Researcher: A site that mixes exposed hydrocarbon with charged side chains poses a chemical problem: a binder must cover the greasy parts without stranding charges away from water. Here that site lies mostly on helices of an ArsR family transcriptional regulator from Archaeoglobi, and the design is a 76-residue minibinder.

Target sequence: MNHMVEELTEKEERIVQLLSETGLNRNIAKVVVFLAKAGEAVSRDIERAANLRQPEVSLAMKDLKEWGWIKERELKKKGKGRPLKCYKLTRDLKEIVSELVQNKKEEIKKIEKDLEELEKLVGLK

Starting binder: MTEPQLVDRAIALLFRKKTLMKEMKPLRAFIFELIRTGSASNAEIQGFVRELRRKYDEYMRVERQAQETIAAIAAL

The predicted pose of the binder on its target:
Amino acid sequence: MNHMVEELTEKEERIVQLLSETGLNRNIAKVVVFLAKAGEAVSRDIERAANLRQPEVSLAMKDLKEWGWIKERELKKKGKGRPLKCYKLTRDLKEIVSELVQNKKEEIKKIEKDLEELEKLVGLK
Amino acid sequence: MTEPQLVDRAIALLFRKKTLMKEMKPLRAFIFELIRTGSASNAEIQGFVRELRRKYDEYMRVERQAQETIAAIAAL
Repeated sequence: MNHMVEELTEKEERIVQLLSETGLNRNIAKVVVFLAKAGEAVSRDIERAANLRQPEVSLAMKDLKEWGWIKERELKKKGKGRPLKCYKLTRDLKEIVSELVQNKKEEIKKIEKDLEELEKLVGLK
Repeated sequence: MTEPQLVDRAIALLFRKKTLMKEMKPLRAFIFELIRTGSASNAEIQGFVRELRRKYDEYMRVERQAQETIAAIAAL
């Protein structure tokens, strides 16, 4: 098992910014980019790589699970203590970007419809 | 263009698209309010409708550029 956890690179932070500009919460974007890189990770690895505190990771994972973008499983733990949970994306980054971009179509369609109606109403055609 | 240049361009285009939407929504609402209250001449309302059209057209240009840029990133 590879336990080396590196922080997000400058390239990966740019991808975080790209996801944020599509409407995704920035903490969630960091988790997504890290999981895409790592394949599968435990909560502590996510905290370290994304530079997030445990409550921030917990909130992000709750949202991601509700959206169906991650799966979790329990790892059998040696010694005493709570079982570790391990997380993996259910979608690749391209799929996530596509879903986020799709969400804006309804807003712009309403503006287009209303604009056409307004133009007729005031005689601009 | 390099991949980092394409990503930076996509970020800027998506930010501009978001800004335009934030401007269009209240402008749309304002136009409907002017009509509802009868508080502006037709010529005044025409001016605001033209402004909304200009913002919408720019939004659609930026959207096409953003889609092209994201597709170029995906092709790398």

Modeller: All the structures and binding effects here are computed predictions, not laboratory measurements. Each round is compared with the baseline, the best design so far.

Researcher: Take R28Y in binder helix 1 with V49I in helix 2: gain, loss, or wash?

Modeller: A predicted wash, so neither is kept. Binder Arg28 forms a salt bridge with target Asp114 but sits near the target's positive Lys110. Tyrosine trades both for a hydrogen bond to Asp114. Binder Ile49 reaches target Val122, while the binder's Asn42 and Ile45 lose it. These exchanges may cancel.

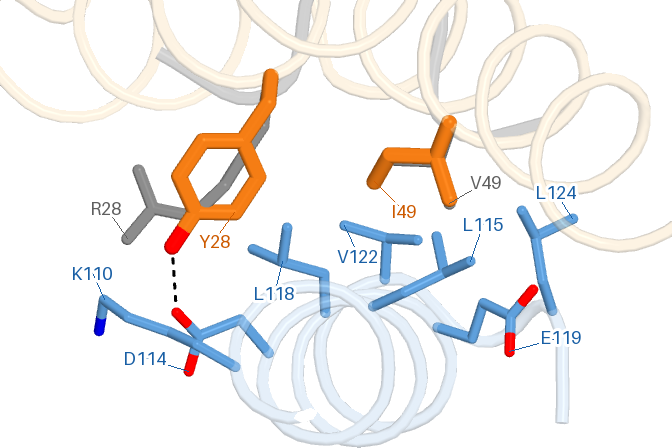
R28Y and V49I near target Lys110, Asp114 and Val122, with old side chains gray, new ones orange and target residues blue. Dashes in these pictures mark polar contacts in a single prediction; the text follows the consensus of the predictions, so the two can differ.

Researcher: Can a variant with K18I in helix 1 and N42I in helix 2 out-bind the baseline?

Modeller: No, it ties in the prediction, and the baseline stands. Binder position 18 swaps a salt bridge with target Glu21 for simple packing. Binder position 42 still touches target Val122 but no longer hydrogen-bonds to its backbone. Neither polar link appears essential.

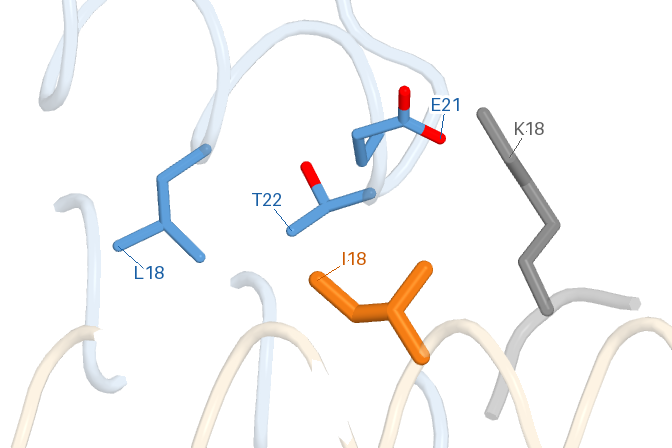
K18I beside target Leu18, Glu21 and Thr22.

Researcher: In which direction do A10L and F15G, both in helix 1, push binding?

Modeller: Upward, as modelled, and both enter the baseline. Binder Ala10 only grazes target Leu18, whereas leucine rests against it, a good hydrophobic match. Glycine gives up binder Phe15's packing against target Glu21, and binder Lys18 loses its salt bridge there, but binder Ile11 gains target Arg14. This round cannot divide the credit between the mutations.

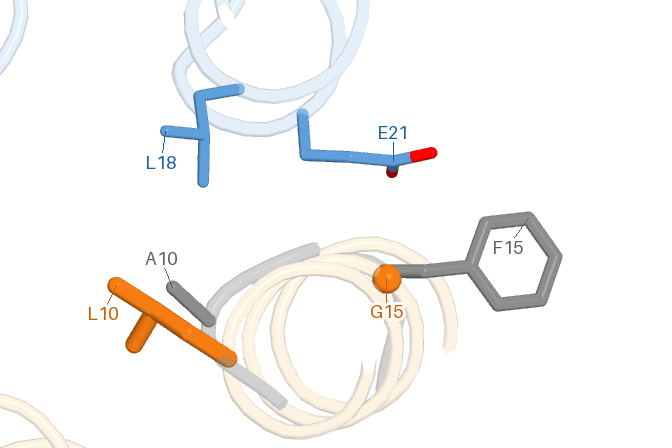
A10L and F15G with target Leu18 and Glu21.

Researcher: How does K18S fare against that baseline?

Modeller: About equally in predicted binding, so lysine stays. In this baseline, binder Lys18 only skims target Ser20 and Glu21, and serine just brushes Glu21. There is probably little to lose.

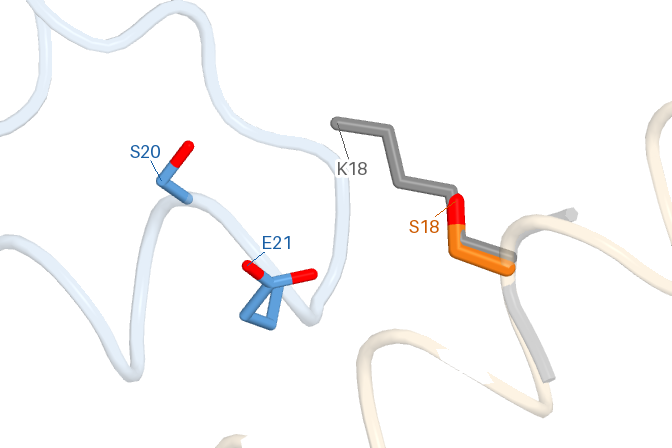
K18S near target Ser20 and Glu21.

Researcher: Does Q46L, in helix 2, make the association less stable?

Modeller: No, the modelled association becomes more stable, and the mutation is carried forward. Binder Gln46 lies against target Val122 and Leu124 and hydrogen-bonds to the Val122 backbone. Leucine keeps both neighbours without that bond. The binder's Val49 gains Val122 as its Asn42 and Ile45 let go. Hydrocarbon plausibly suits this nonpolar patch better than an amide, which is costly to take out of water.

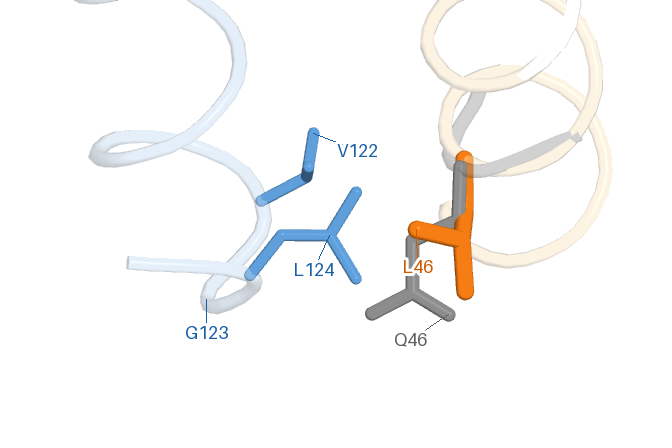
Q46L with target Val122, Gly123 and Leu124.

Researcher: Would D8W with K18I, both in helix 1, bind more weakly or more strongly?

Modeller: Far more weakly, by the prediction, so both are dropped. Binder Asp8's salt bridge to target Arg14 disappears, and tryptophan lies on target Lys11 and Ile15 instead. Binder Lys18, which in the current baseline hydrogen-bonds to the backbone of target Ser20, gives way to isoleucine against target Glu21 and Thr22. The pose shifts, taking binder Leu10 off target Leu18. The earlier tie involving K18I casts suspicion on D8W, without isolating it.

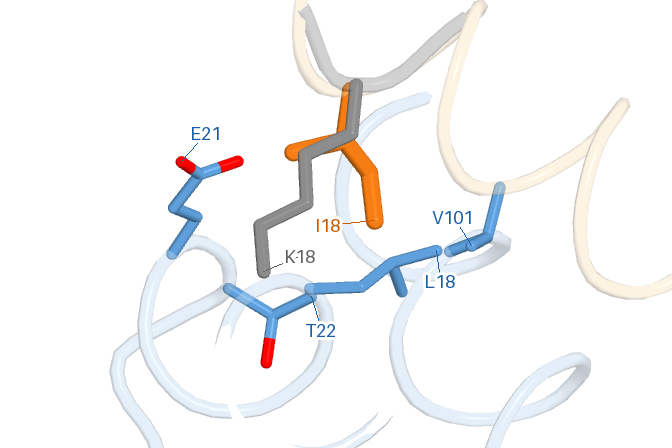
K18I near target Glu21 and Thr22, with the old binder laid onto the new pose.

Researcher: A quick check on F32P in helix 1: gain, loss, or wash?

Modeller: A computed wash, and phenylalanine stays. Binder Phe32 leans on target Asp114 and Leu118, while proline makes no lasting contact. Proline also tends to disrupt helices, so the contacts do not explain this tolerance.

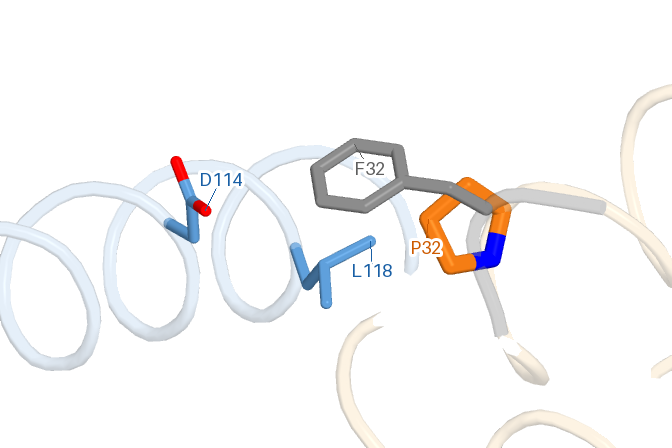
F32P beside target Asp114 and Leu118.

Researcher: Can Y59S, in helix 2, out-bind the baseline?

Modeller: No, it is predicted to fall far short and is discarded. Binder Tyr59 covers target Ile108, which serine hardly reaches. The binder's Leu14 and Ile70 pick up target Val101, but that apparently cannot make up for losing a large ring over a hydrophobic side chain.

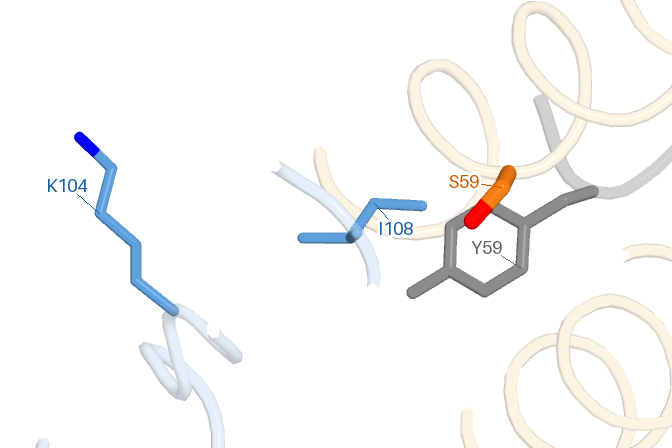
Y59S with target Lys104 and Ile108.

Researcher: Which way does L14K, in helix 1, move binding?

Modeller: Predicted binding stays put, as does the baseline. Binder Leu14 touches target Glu21, and lysine touches both that residue and target Leu18, without forming a salt bridge. Its long carbon stem may stand in for leucine.

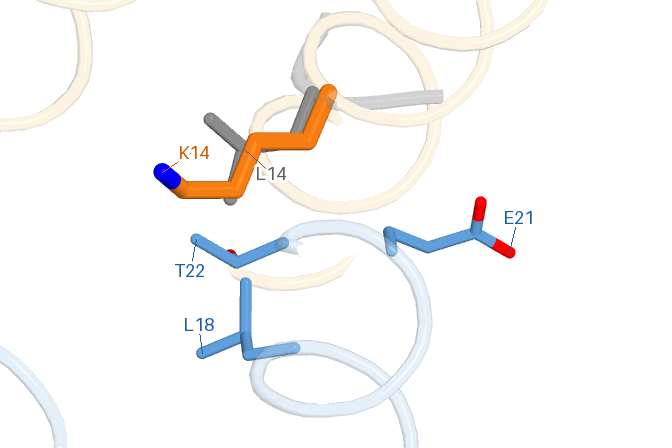
L14K near target Leu18, Glu21 and Thr22.

Researcher: How does D8N fare?

Modeller: Worse in the prediction, so aspartate remains. Asparagine is nearly the same size as binder Asp8 but neutral, and the salt bridge with target Arg14 dwindles to a glancing contact. That suggests the negative charge itself matters.

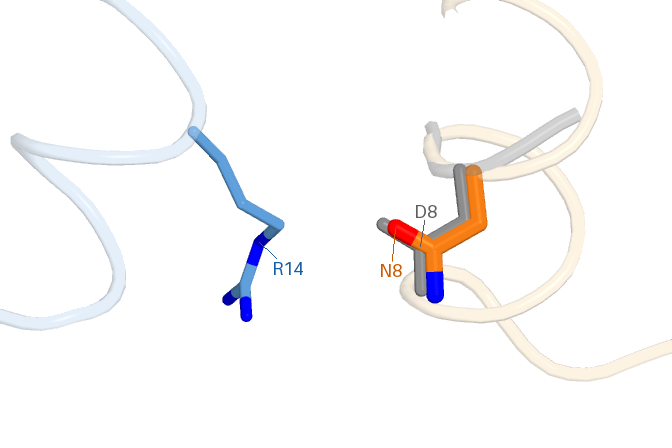
D8N beside target Arg14.

Researcher: Does M21R, in helix 1, destabilize the association?

Modeller: Yes, the computed association is much less stable, and methionine is retained. Binder Met21 nestles among target Glu107, Ile108 and Ile111. Arginine keeps Ile108 and forms a salt bridge with Glu107, but leaves Ile111 and approaches the target's positive Lys104. Repulsion and lost hydrophobic cover probably outweigh the new ion pair.

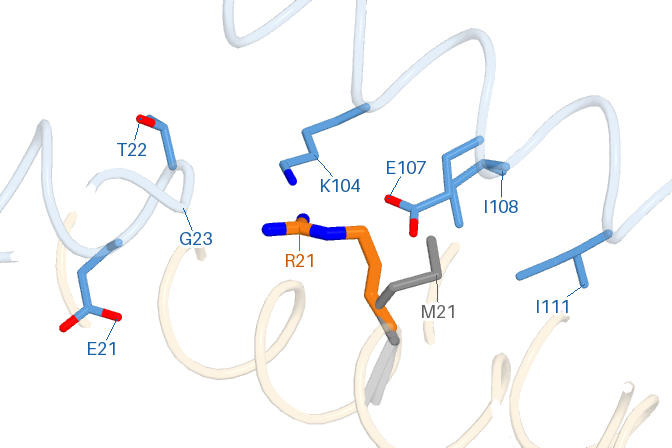
M21R among target Lys104, Glu107, Ile108 and Ile111.

Researcher: Would L10K bind more weakly than the baseline, or more strongly?

Modeller: More weakly is the expectation, so leucine stays. Both side chains at binder position 10 rest on target Leu18, so the contacts alone do not separate them. A likely cost is placing a charge beside a greasy partner.

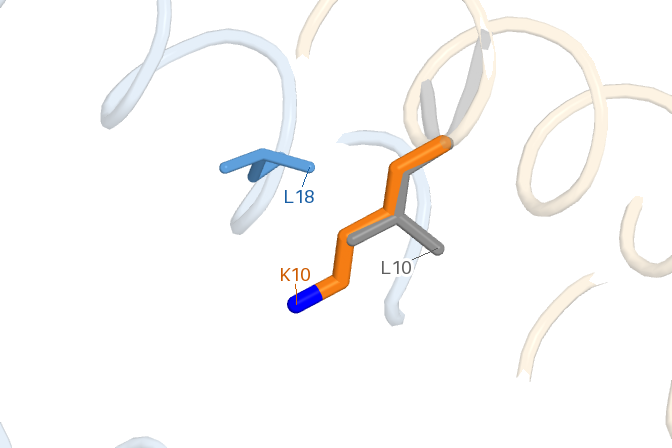
L10K next to target Leu18.

Researcher: And M21R together with L46Q: gain, loss, or wash?

Modeller: A large predicted loss, and neither is adopted. Binder Arg21 again leaves target Ile111 and sits near target Lys104, now with no salt bridge. Binder Gln46 regains its hydrogen bond to the backbone of target Val122, and the earlier contacts around it return. M21R is very damaging alone, so the share due to L46Q is unclear.

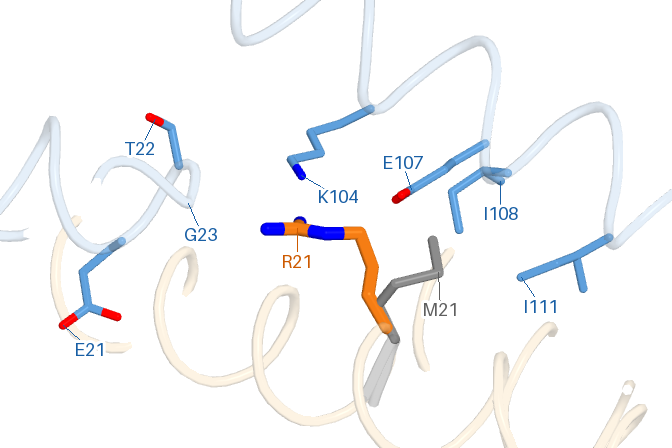
M21R with target Lys104, Ile108 and Ile111.

Researcher: Can the G15T variant beat the baseline?

Modeller: No, its modelled binding falls well short, a large drop, and glycine stays. Binder Gly15 scarcely meets target Glu21. Threonine hydrogen-bonds to it, yet binder Ile11 loses target Arg14. That contact is also absent with phenylalanine at binder position 15, so a side chain here may keep helix 1 from settling closely.

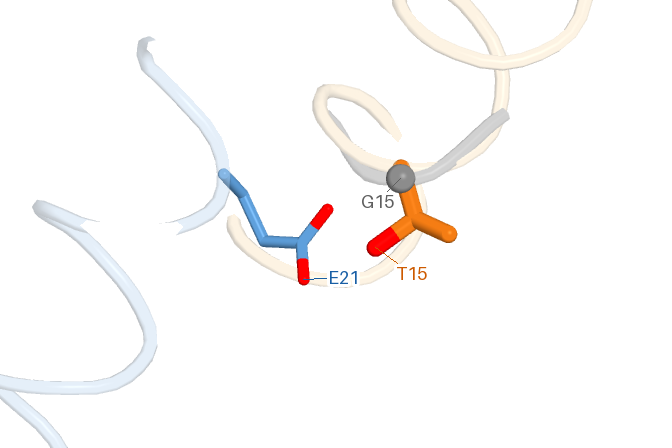
G15T beside target Glu21.

Researcher: In which direction do K18N and V49S push binding?

Modeller: Downward, as computed, so the baseline holds. Binder Asn18 loses lysine's hydrogen bond to the backbone of target Ser20 and only brushes target Glu21 and Lys104. Binder Val49 spans target Leu118, Glu119 and Val122, whereas serine keeps just Leu118. Lost packing is a plausible cause, though the two mutations are not separated.

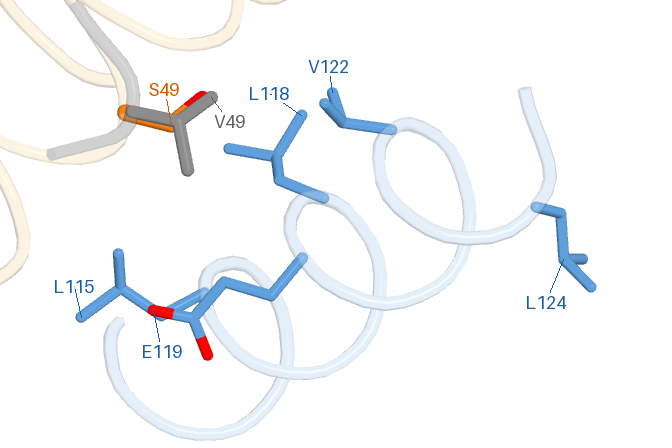
V49S near target Leu118, Glu119 and Val122.

Researcher: How does K17Q, in helix 1, compare with the baseline?

Modeller: It is predicted to fare better and is kept. Binder Lys17 has no stable target contact, while glutamine lies against target Lys104 and hydrogen-bonds to it. Binder Glu63 also gains a salt bridge with that lysine. Replacing a positive charge with a neutral acceptor probably makes this spot more welcoming to it.

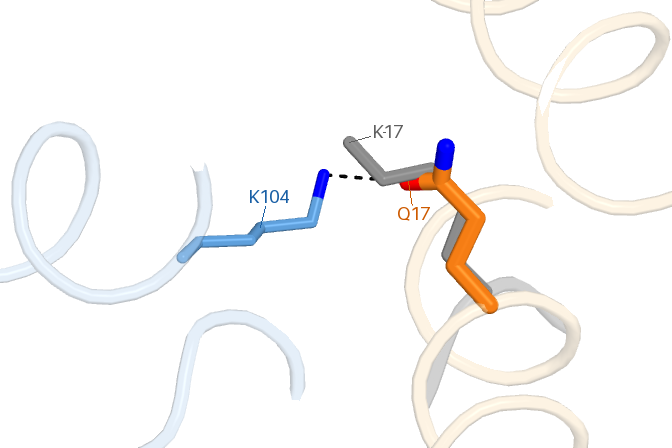
K17Q beside target Lys104.

Researcher: Which design ranks highest overall?

Modeller: The one carrying A10L, F15G, K17Q and Q46L. It is predicted to bind far better than the start, with a confidently modelled interface.

Its sequence: MTEPQLVDRLIALLGRQKTLMKEMKPLRAFIFELIRTGSASNAEILGFVRELRRKYDEYMRVERQAQETIAAIAAL

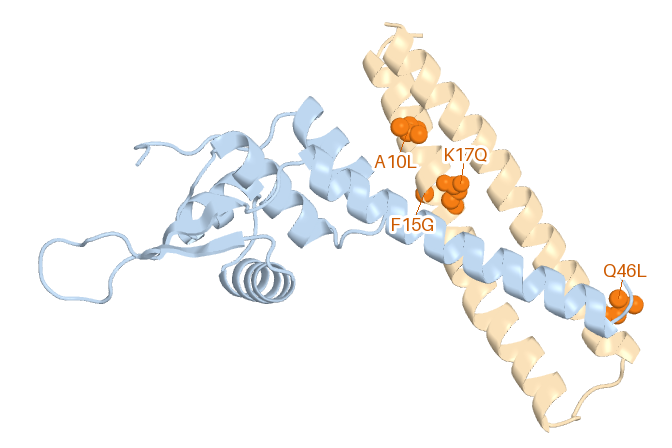
The whole final complex, with the target pale blue, the binder pale orange and side chains that differ from the start as orange spheres.

Researcher: What does this target want from a binder?

Modeller: The predictions favor hydrophobic cover on its exposed nonpolar residues: binder Leu10 on target Leu18, binder Met21 and Tyr59 around target Ile108, and binder Leu46, probably with Val49, at target Val122. The binder's Leu52, Arg53 and Tyr56 also cover target Leu115, though no round tests them. Among polar groups, the predictions favor a negative charge at binder position 8 for target Arg14 and a neutral amide at binder position 17 for target Lys104. Glycine does best of the residues tried at binder position 15, while positions 14 and 32 look more tolerant.

They disfavor positive charge at binder positions 10 and 21, a small polar residue at 59, loss of the acid at 8, and added bulk at 15, even when it brings a new hydrogen bond.